User: How can a helical minibinder cover a site rich in methionines and aromatic rings while satisfying the polar groups among them? The target is a DUF732 domain-containing protein from Frankiaceae.

Target sequence: MPASPTADSGDAADTGDAADTSTYVSQFRRQFPDLAEGKTDAQILSDGEADCSDMAASWKMVTPSMGQRYSLGSSTADQAVLYNIALLDMFALCPAR

Starting binder: SLRRLFPRRTRRRLRRIIRRLIRYFKRISQKLQAEAAKLAAKTKELEKDPKNKKEAEKVSKEYEETLAKSIIVVHIIFFLWKIYLELAD

Predicted structure:
Amino acid sequence: MPASPTADSGDAADTGDAADTSTYVSQFRRQFPDLAEGKTDAQILSDGEADCSDMAASWKMVTPSMGQRYSLGSSTADQAVLYNIALLDMFALCPAR
Amino acid sequence: SLRRLFPRRTRRRLRRIIRRLIRYFKRISQKLQAEAAKLAAKTKELEKDPKNKKEAEKVSKEYEETLAKSIIVVHIIFFLWKIYLELAD
Repeated sequence: MPASPTADSGDAADTGDAADTSTYVSQFRRQFPDLAEGKTDAQILSDGEADCSDMAASWKMVTPSMGQRYSLGSSTADQAVLYNIALLDMFALCPAR
Repeated sequence: SLRRLFPRRTRRRLRRIIRRLIRYFKRISQKLQAEAAKLAAKTKELEKDPKNKKEAEKVSKEYEETLAKSIIVVHIIFFLWKIYLELAD
């Protein structure tokens, strides 16, 4: 028998009270594969924690530092990607800190 | 700061309310992102055949509208999180 799909839809990982760094990294790779290419798990996590620090210190959801960090510019598409990164940060990383 | 305006018990209650609101909007954002992903895939499929140009343009517009809604929800979550931080400790 072929292996069953192992895509556990742990999408119900409703653990908003605790950081789950392995879930953050796996979701980052799933949602932003081009940005994740060539990065280690530690690099992805470090970038996400830097995002959290930027957002905690500013009134802007997306900052110039985030754009530089991910090499994304001011186009509408690039800004949407940055906002989606910030959303993942909010779900899996920043509030649990 | 908001921390000085409220006693600790009230701040704890407010933080619980805010966490529930953040979870609520997280679910909305996840649904919008999933819908946007479906619309993007449908647009790409429709663009394979020039006969579907008009429908592809319609679905692409729905994608853009759904994406715009997702951005608004993300800002709501960010604002709630900032208030949550103000009430910490």

Expert: Initially, the binder's second helix lays V74, I77, F78 and W81 across that surface, while its first helix reaches target F91 through K26. All structures and binding changes here are computed predictions, not laboratory measurements. Each variant is built on and compared with the reference, the best design so far.

User: How does binding shift, if at all, with W81->Y?

Expert: Predicted binding barely shifts, so the reference stays. Tryptophan touches target M55, A56, M90, C94 and P95, whereas the smaller tyrosine keeps only M90. The binder repositions, and new contacts with target F91 and N84 may compensate.

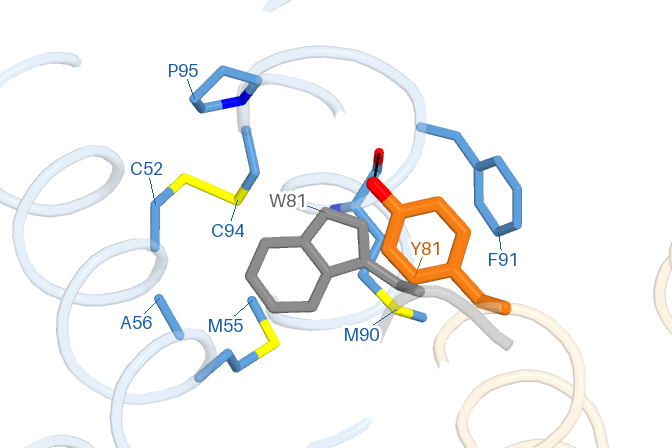
W81->Y, with the old side chain gray, the new one orange, and target residues including M55, M90 and C94 blue. Only one of the repeated predictions is pictured each time, with dashes for its possible hydrogen bonds; some don't hold up in repeat predictions, and the text doesn't count them.

User: True or false: K26->I + I71->K + F78->W would favor binding.

Expert: False; it is predicted to disfavor binding and is dropped. In the reference, K26 hydrogen-bonds to target F91's backbone, F78 lies against target M55, W59, K60 and M61, and second-helix I71 has no stable partner. The variant cannot be placed reliably, leaving the cause open.

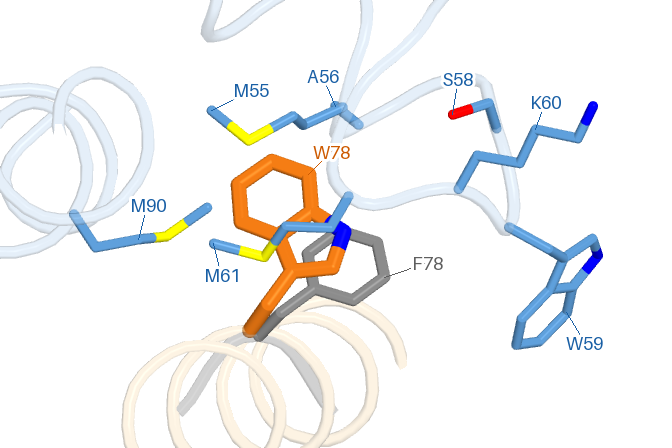
F78->W, overlaid on the reference pose near target M55, W59 and M61.

User: Does K26->R + Q33->N + F78->D make a better binder?

Expert: No, it is modelled as about equal and is not kept. Aspartate retains only target M61 from the ring's contacts. In a shifted pose, first-helix R26 forms a salt bridge with target D14 and N33 hydrogen-bonds to target N84, possibly offsetting the lost packing.

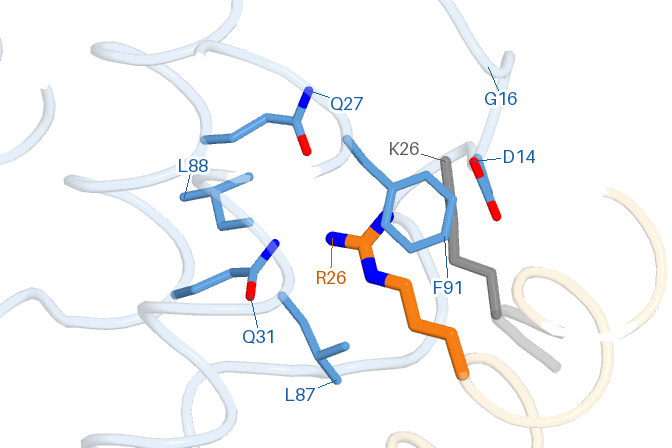
K26->R near target D14 and F91.

User: After K26->L + I77->F, does the binder attach better?

Expert: No, it is expected to attach less well, so neither substitution stays. Leucine cannot make lysine's hydrogen bond, and phenylalanine adds bulk where I77 meets target M90 and F91. Either could matter, but no reliable pose emerges.

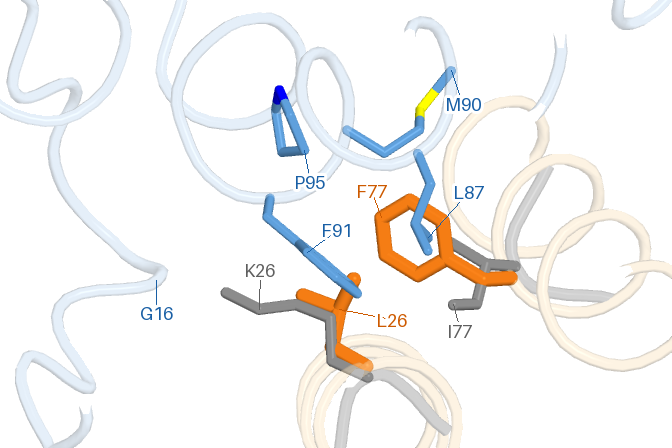
K26->L + I77->F, overlaid on the reference pose near target M90 and F91.

User: Does L21->I + Q30->R + Q33->A reduce affinity?

Expert: No, predicted affinity seems steady, and the reference stands. Along the first helix, position 21 still lacks a partner, position 30 loses its faint touch on target F91, and position 33 trades grazing target N84 and L87 for contact with P5 and T6.

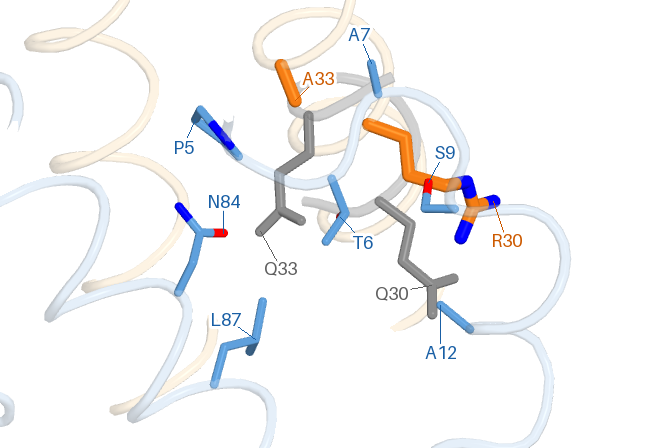
Q30->R + Q33->A near target P5, T6 and N84.

User: Does W81->F + Y84->F favor binding or disfavor it?

Expert: Neither, it seems from the prediction, so both are left behind. The smaller ring at 81 keeps only target M90, while second-helix position 84 stays unengaged. New contacts in the shifted pose, including binder Q33's hydrogen bond to target N84, may compensate.

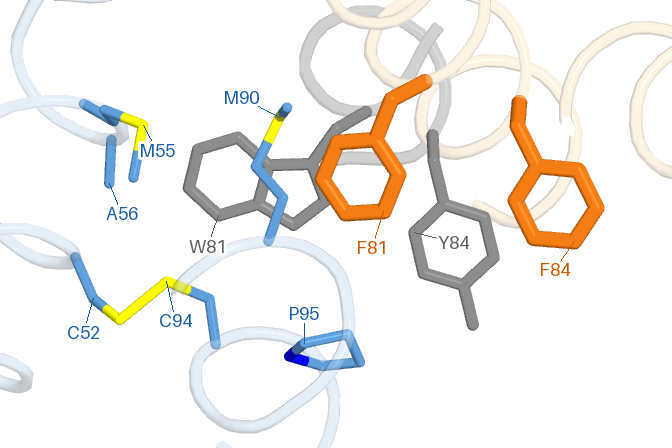
W81->F + Y84->F with target M90, C94 and P95.

User: How does binding shift with K82->R + L85->M?

Expert: Computed binding hardly moves, and the reference remains. On the second helix, arginine preserves lysine's hydrogen bonds to the backbone of target M55 and S58, but not A56. Position 85 moves from target A56 to A96.

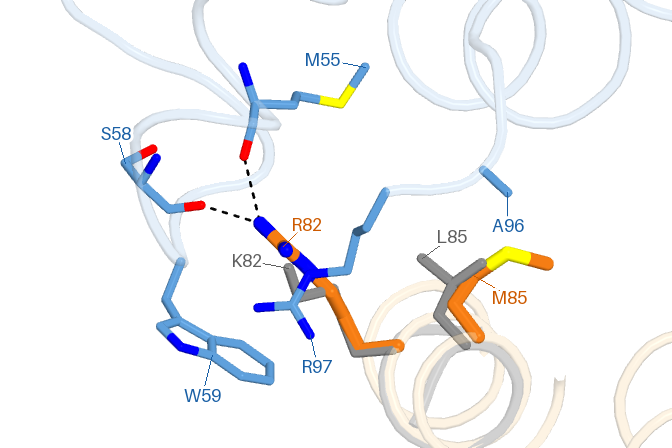
K82->R + L85->M near target M55, S58 and A96, with the old binder overlaid on the new pose.

User: True or false: V74->T would favor binding.

Expert: False; predicted binding is essentially unaffected, so valine stays. Threonine touches the same target residues, M61 and L87, probably because it shares valine's branched shape.

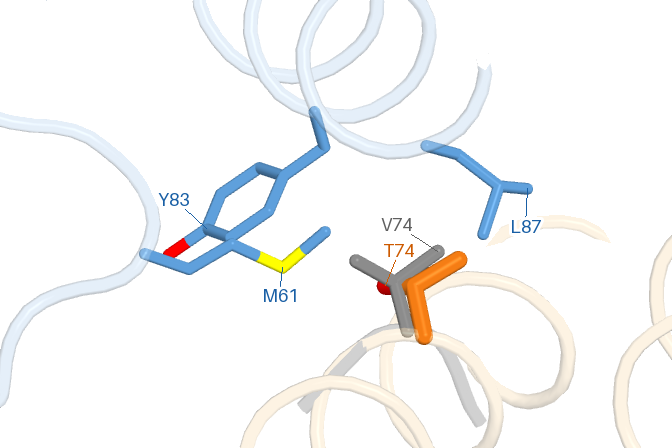
V74->T beside target M61, Y83 and L87.

User: Does H75->Q make a better binder?

Expert: Yes, a far better one by prediction, and it becomes the reference. On the second helix, histidine rests against target M61 and Y83. Glutamine gives up M61 but adds a hydrogen bond to Y83, suggesting that its flexible amide suits the tyrosine better. The binder also resettles, bringing I22 onto target F91 and Q33 into a hydrogen bond with target N84.

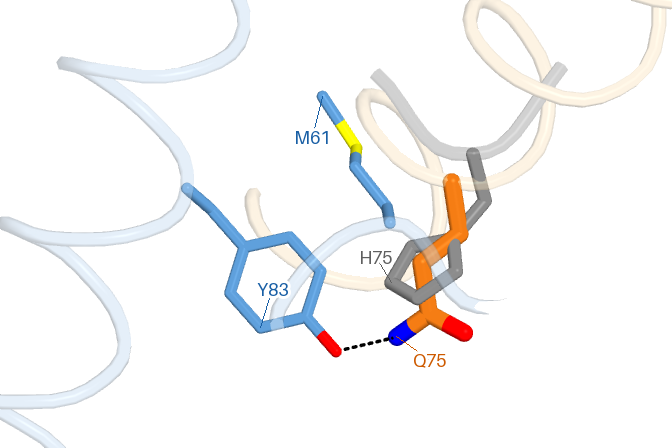
H75->Q beside target M61 and Y83.

User: After Q33->L + Q75->I + F79->M, does it attach better?

Expert: No, modelled attachment is weaker, and the variant is discarded. The nonpolar replacements at 33 and 75 cannot hydrogen-bond to target N84 and Y83, and second-helix position 79 loses target W59. Any of these losses could contribute.

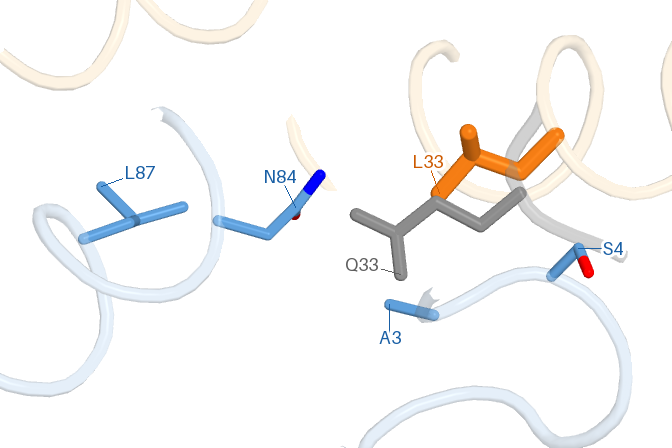
Q33->L near target N84 and L87.

User: Does I22->H reduce affinity?

Expert: Yes, predicted affinity seems to fall sharply, so isoleucine stays. Both residues reach target F91 from the first helix, but the more polar histidine may suit that ring poorly. Binder Q75 also loses its hydrogen bond to target Y83, and W81 leaves target C94.

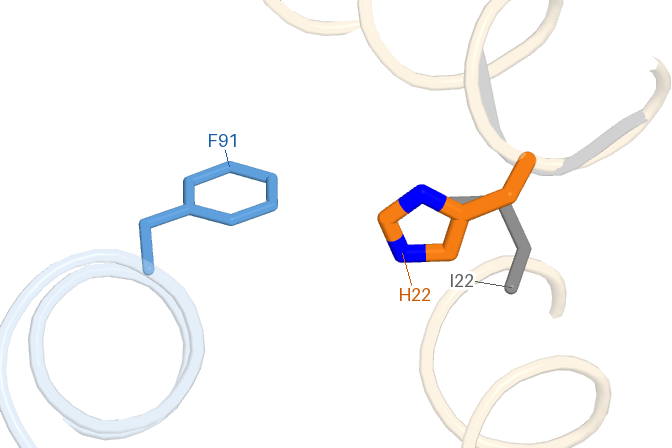
I22->H beside target F91, with the old binder overlaid on the new pose.

User: Does A88->L favor binding or disfavor it?

Expert: Apparently neither in the prediction, so alanine remains. In the binder's terminal loop, alanine grazes target R97, and leucine only brushes A96 and R97, probably burying little extra surface.

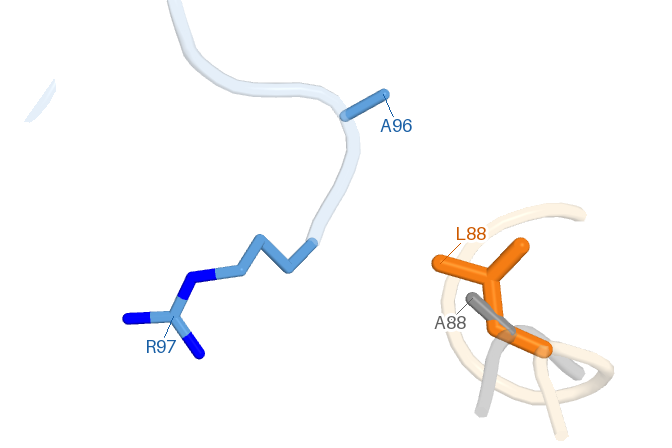
A88->L near target A96 and R97.

User: How does binding shift with K26->F + Q33->N?

Expert: Predicted binding shifts upward, and both substitutions enter the reference. By now K26 touches target F91 without a hydrogen bond, and phenylalanine extends that contact to target A13 and L87. Asparagine preserves the bond to target N84. Broader nonpolar packing is a plausible reason, though neither substitution is tested alone.

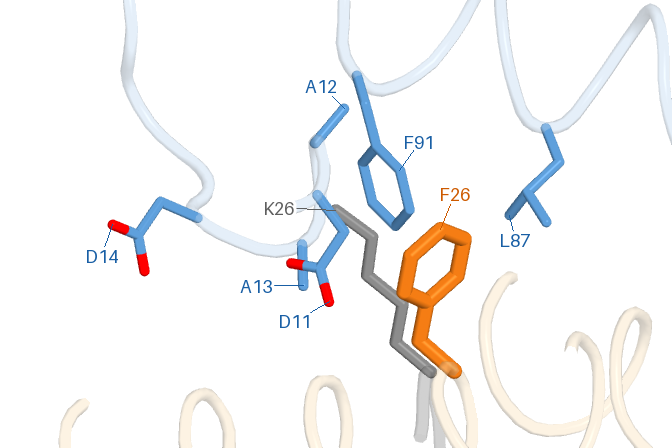
K26->F near target A13, L87 and F91.

User: True or false: F78->D would favor binding.

Expert: False; it is predicted to disfavor binding strongly and is rejected. A small charged group replaces a ring nestled among target M55, W59, K60, M61 and M90, and no dependable pose results. Lost packing probably matters, but this substitution is tolerated in the starting design alongside K26->R + Q33->N, so its cost appears to depend on context.

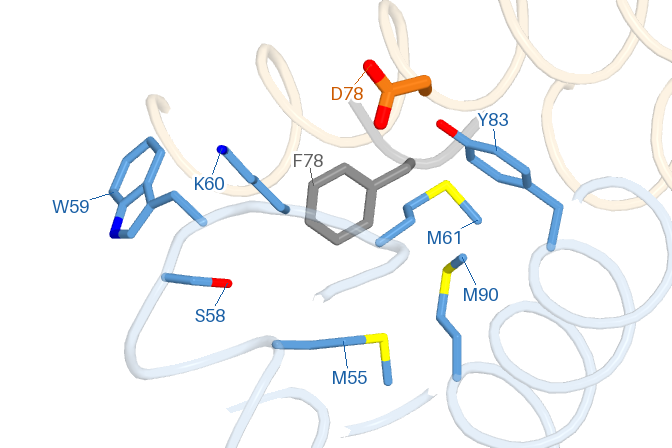
F78->D among target M55, W59, M61 and M90.

User: Does L85->N make a better binder?

Expert: Yes, by prediction it does, and it joins the reference. Leucine touches target A96, whereas asparagine meets target R97, whose backbone gains a hydrogen bond from binder R15. A polar residue may better suit this charged end of the target.

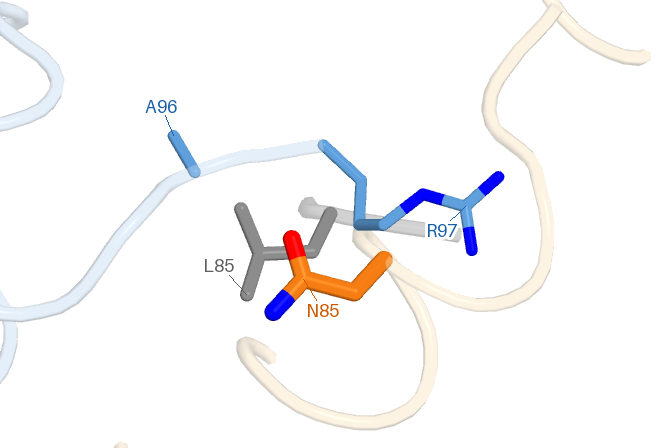
L85->N beside target A96 and R97.

User: After W81->F, does it attach better?

Expert: No, it is expected to attach less well, so tryptophan stays. Phenylalanine keeps target M90 and exchanges C94 for F91, while binder R15, I22 and F78 lose contacts with target R97, F91 and M55, respectively. Since the starting design tolerates smaller rings, tryptophan may support this particular arrangement.

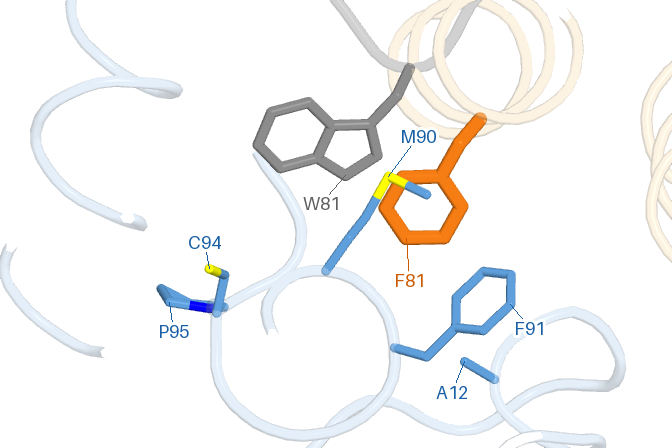
W81->F near target M90, F91 and C94.

User: Does N33->R + Y63->V + Y84->N reduce affinity?

Expert: No, predicted affinity seems to increase, and all three are kept. Position 33 leaves target P5 and switches its hydrogen bond from target N84 to Q31, while still touching N84. On the second helix, position 63 loses a faint contact with target A77, and binder position 84 remains unengaged. The contacts do not establish which substitution helps.

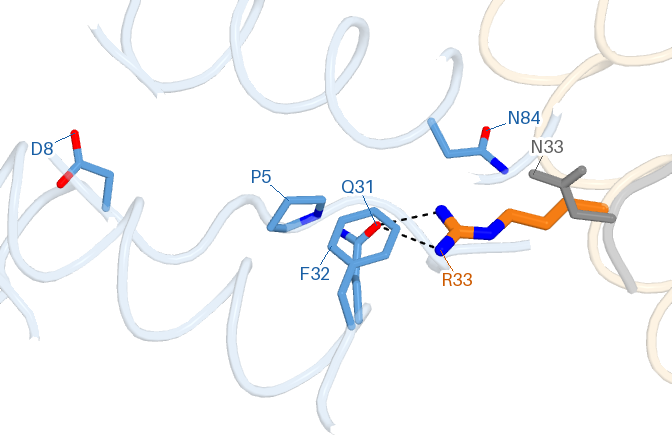
N33->R near target P5, Q31 and N84.

User: Which design is best overall, and what does this target want?

Expert: That last variant is best, with predicted binding far above the start. It carries K26->F + Q33->R + Y63->V + H75->Q + Y84->N + L85->N.

Final binder: SLRRLFPRRTRRRLRRIIRRLIRYFFRISQKLRAEAAKLAAKTKELEKDPKNKKEAEKVSKEVEETLAKSIIVVQIIFFLWKINNELAD

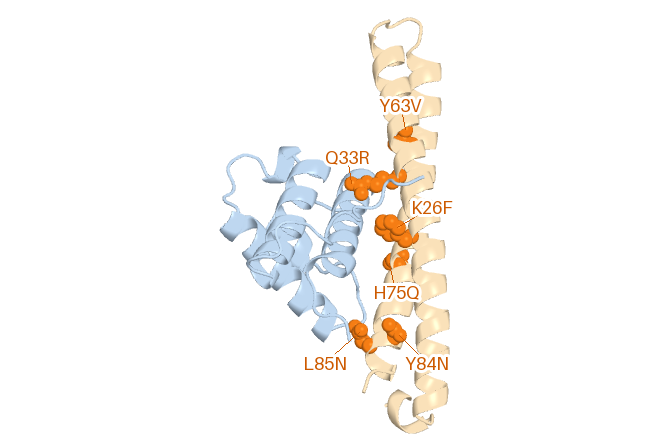
The final complex, with the target pale blue, the binder pale orange and side chains that differ from the start as orange spheres.

The predictions favor a nonpolar core: binder I22 and F26 against target F91, F78 among the target's methionines and W59, and W81 against target M90 and C94. Around it they favor polar side chains, most clearly Q75 bonding to target Y83, and also N85 at target R97. Binder K82 bonds to the target backbone, where arginine also appears acceptable, and R33 reaches target Q31, though its own contribution is uncertain.

They argue against histidine at 22, against stripping the polar groups from 33 and 75 together with the ring at 79, and, in the refined interface, against aspartate at 78 or phenylalanine at 81.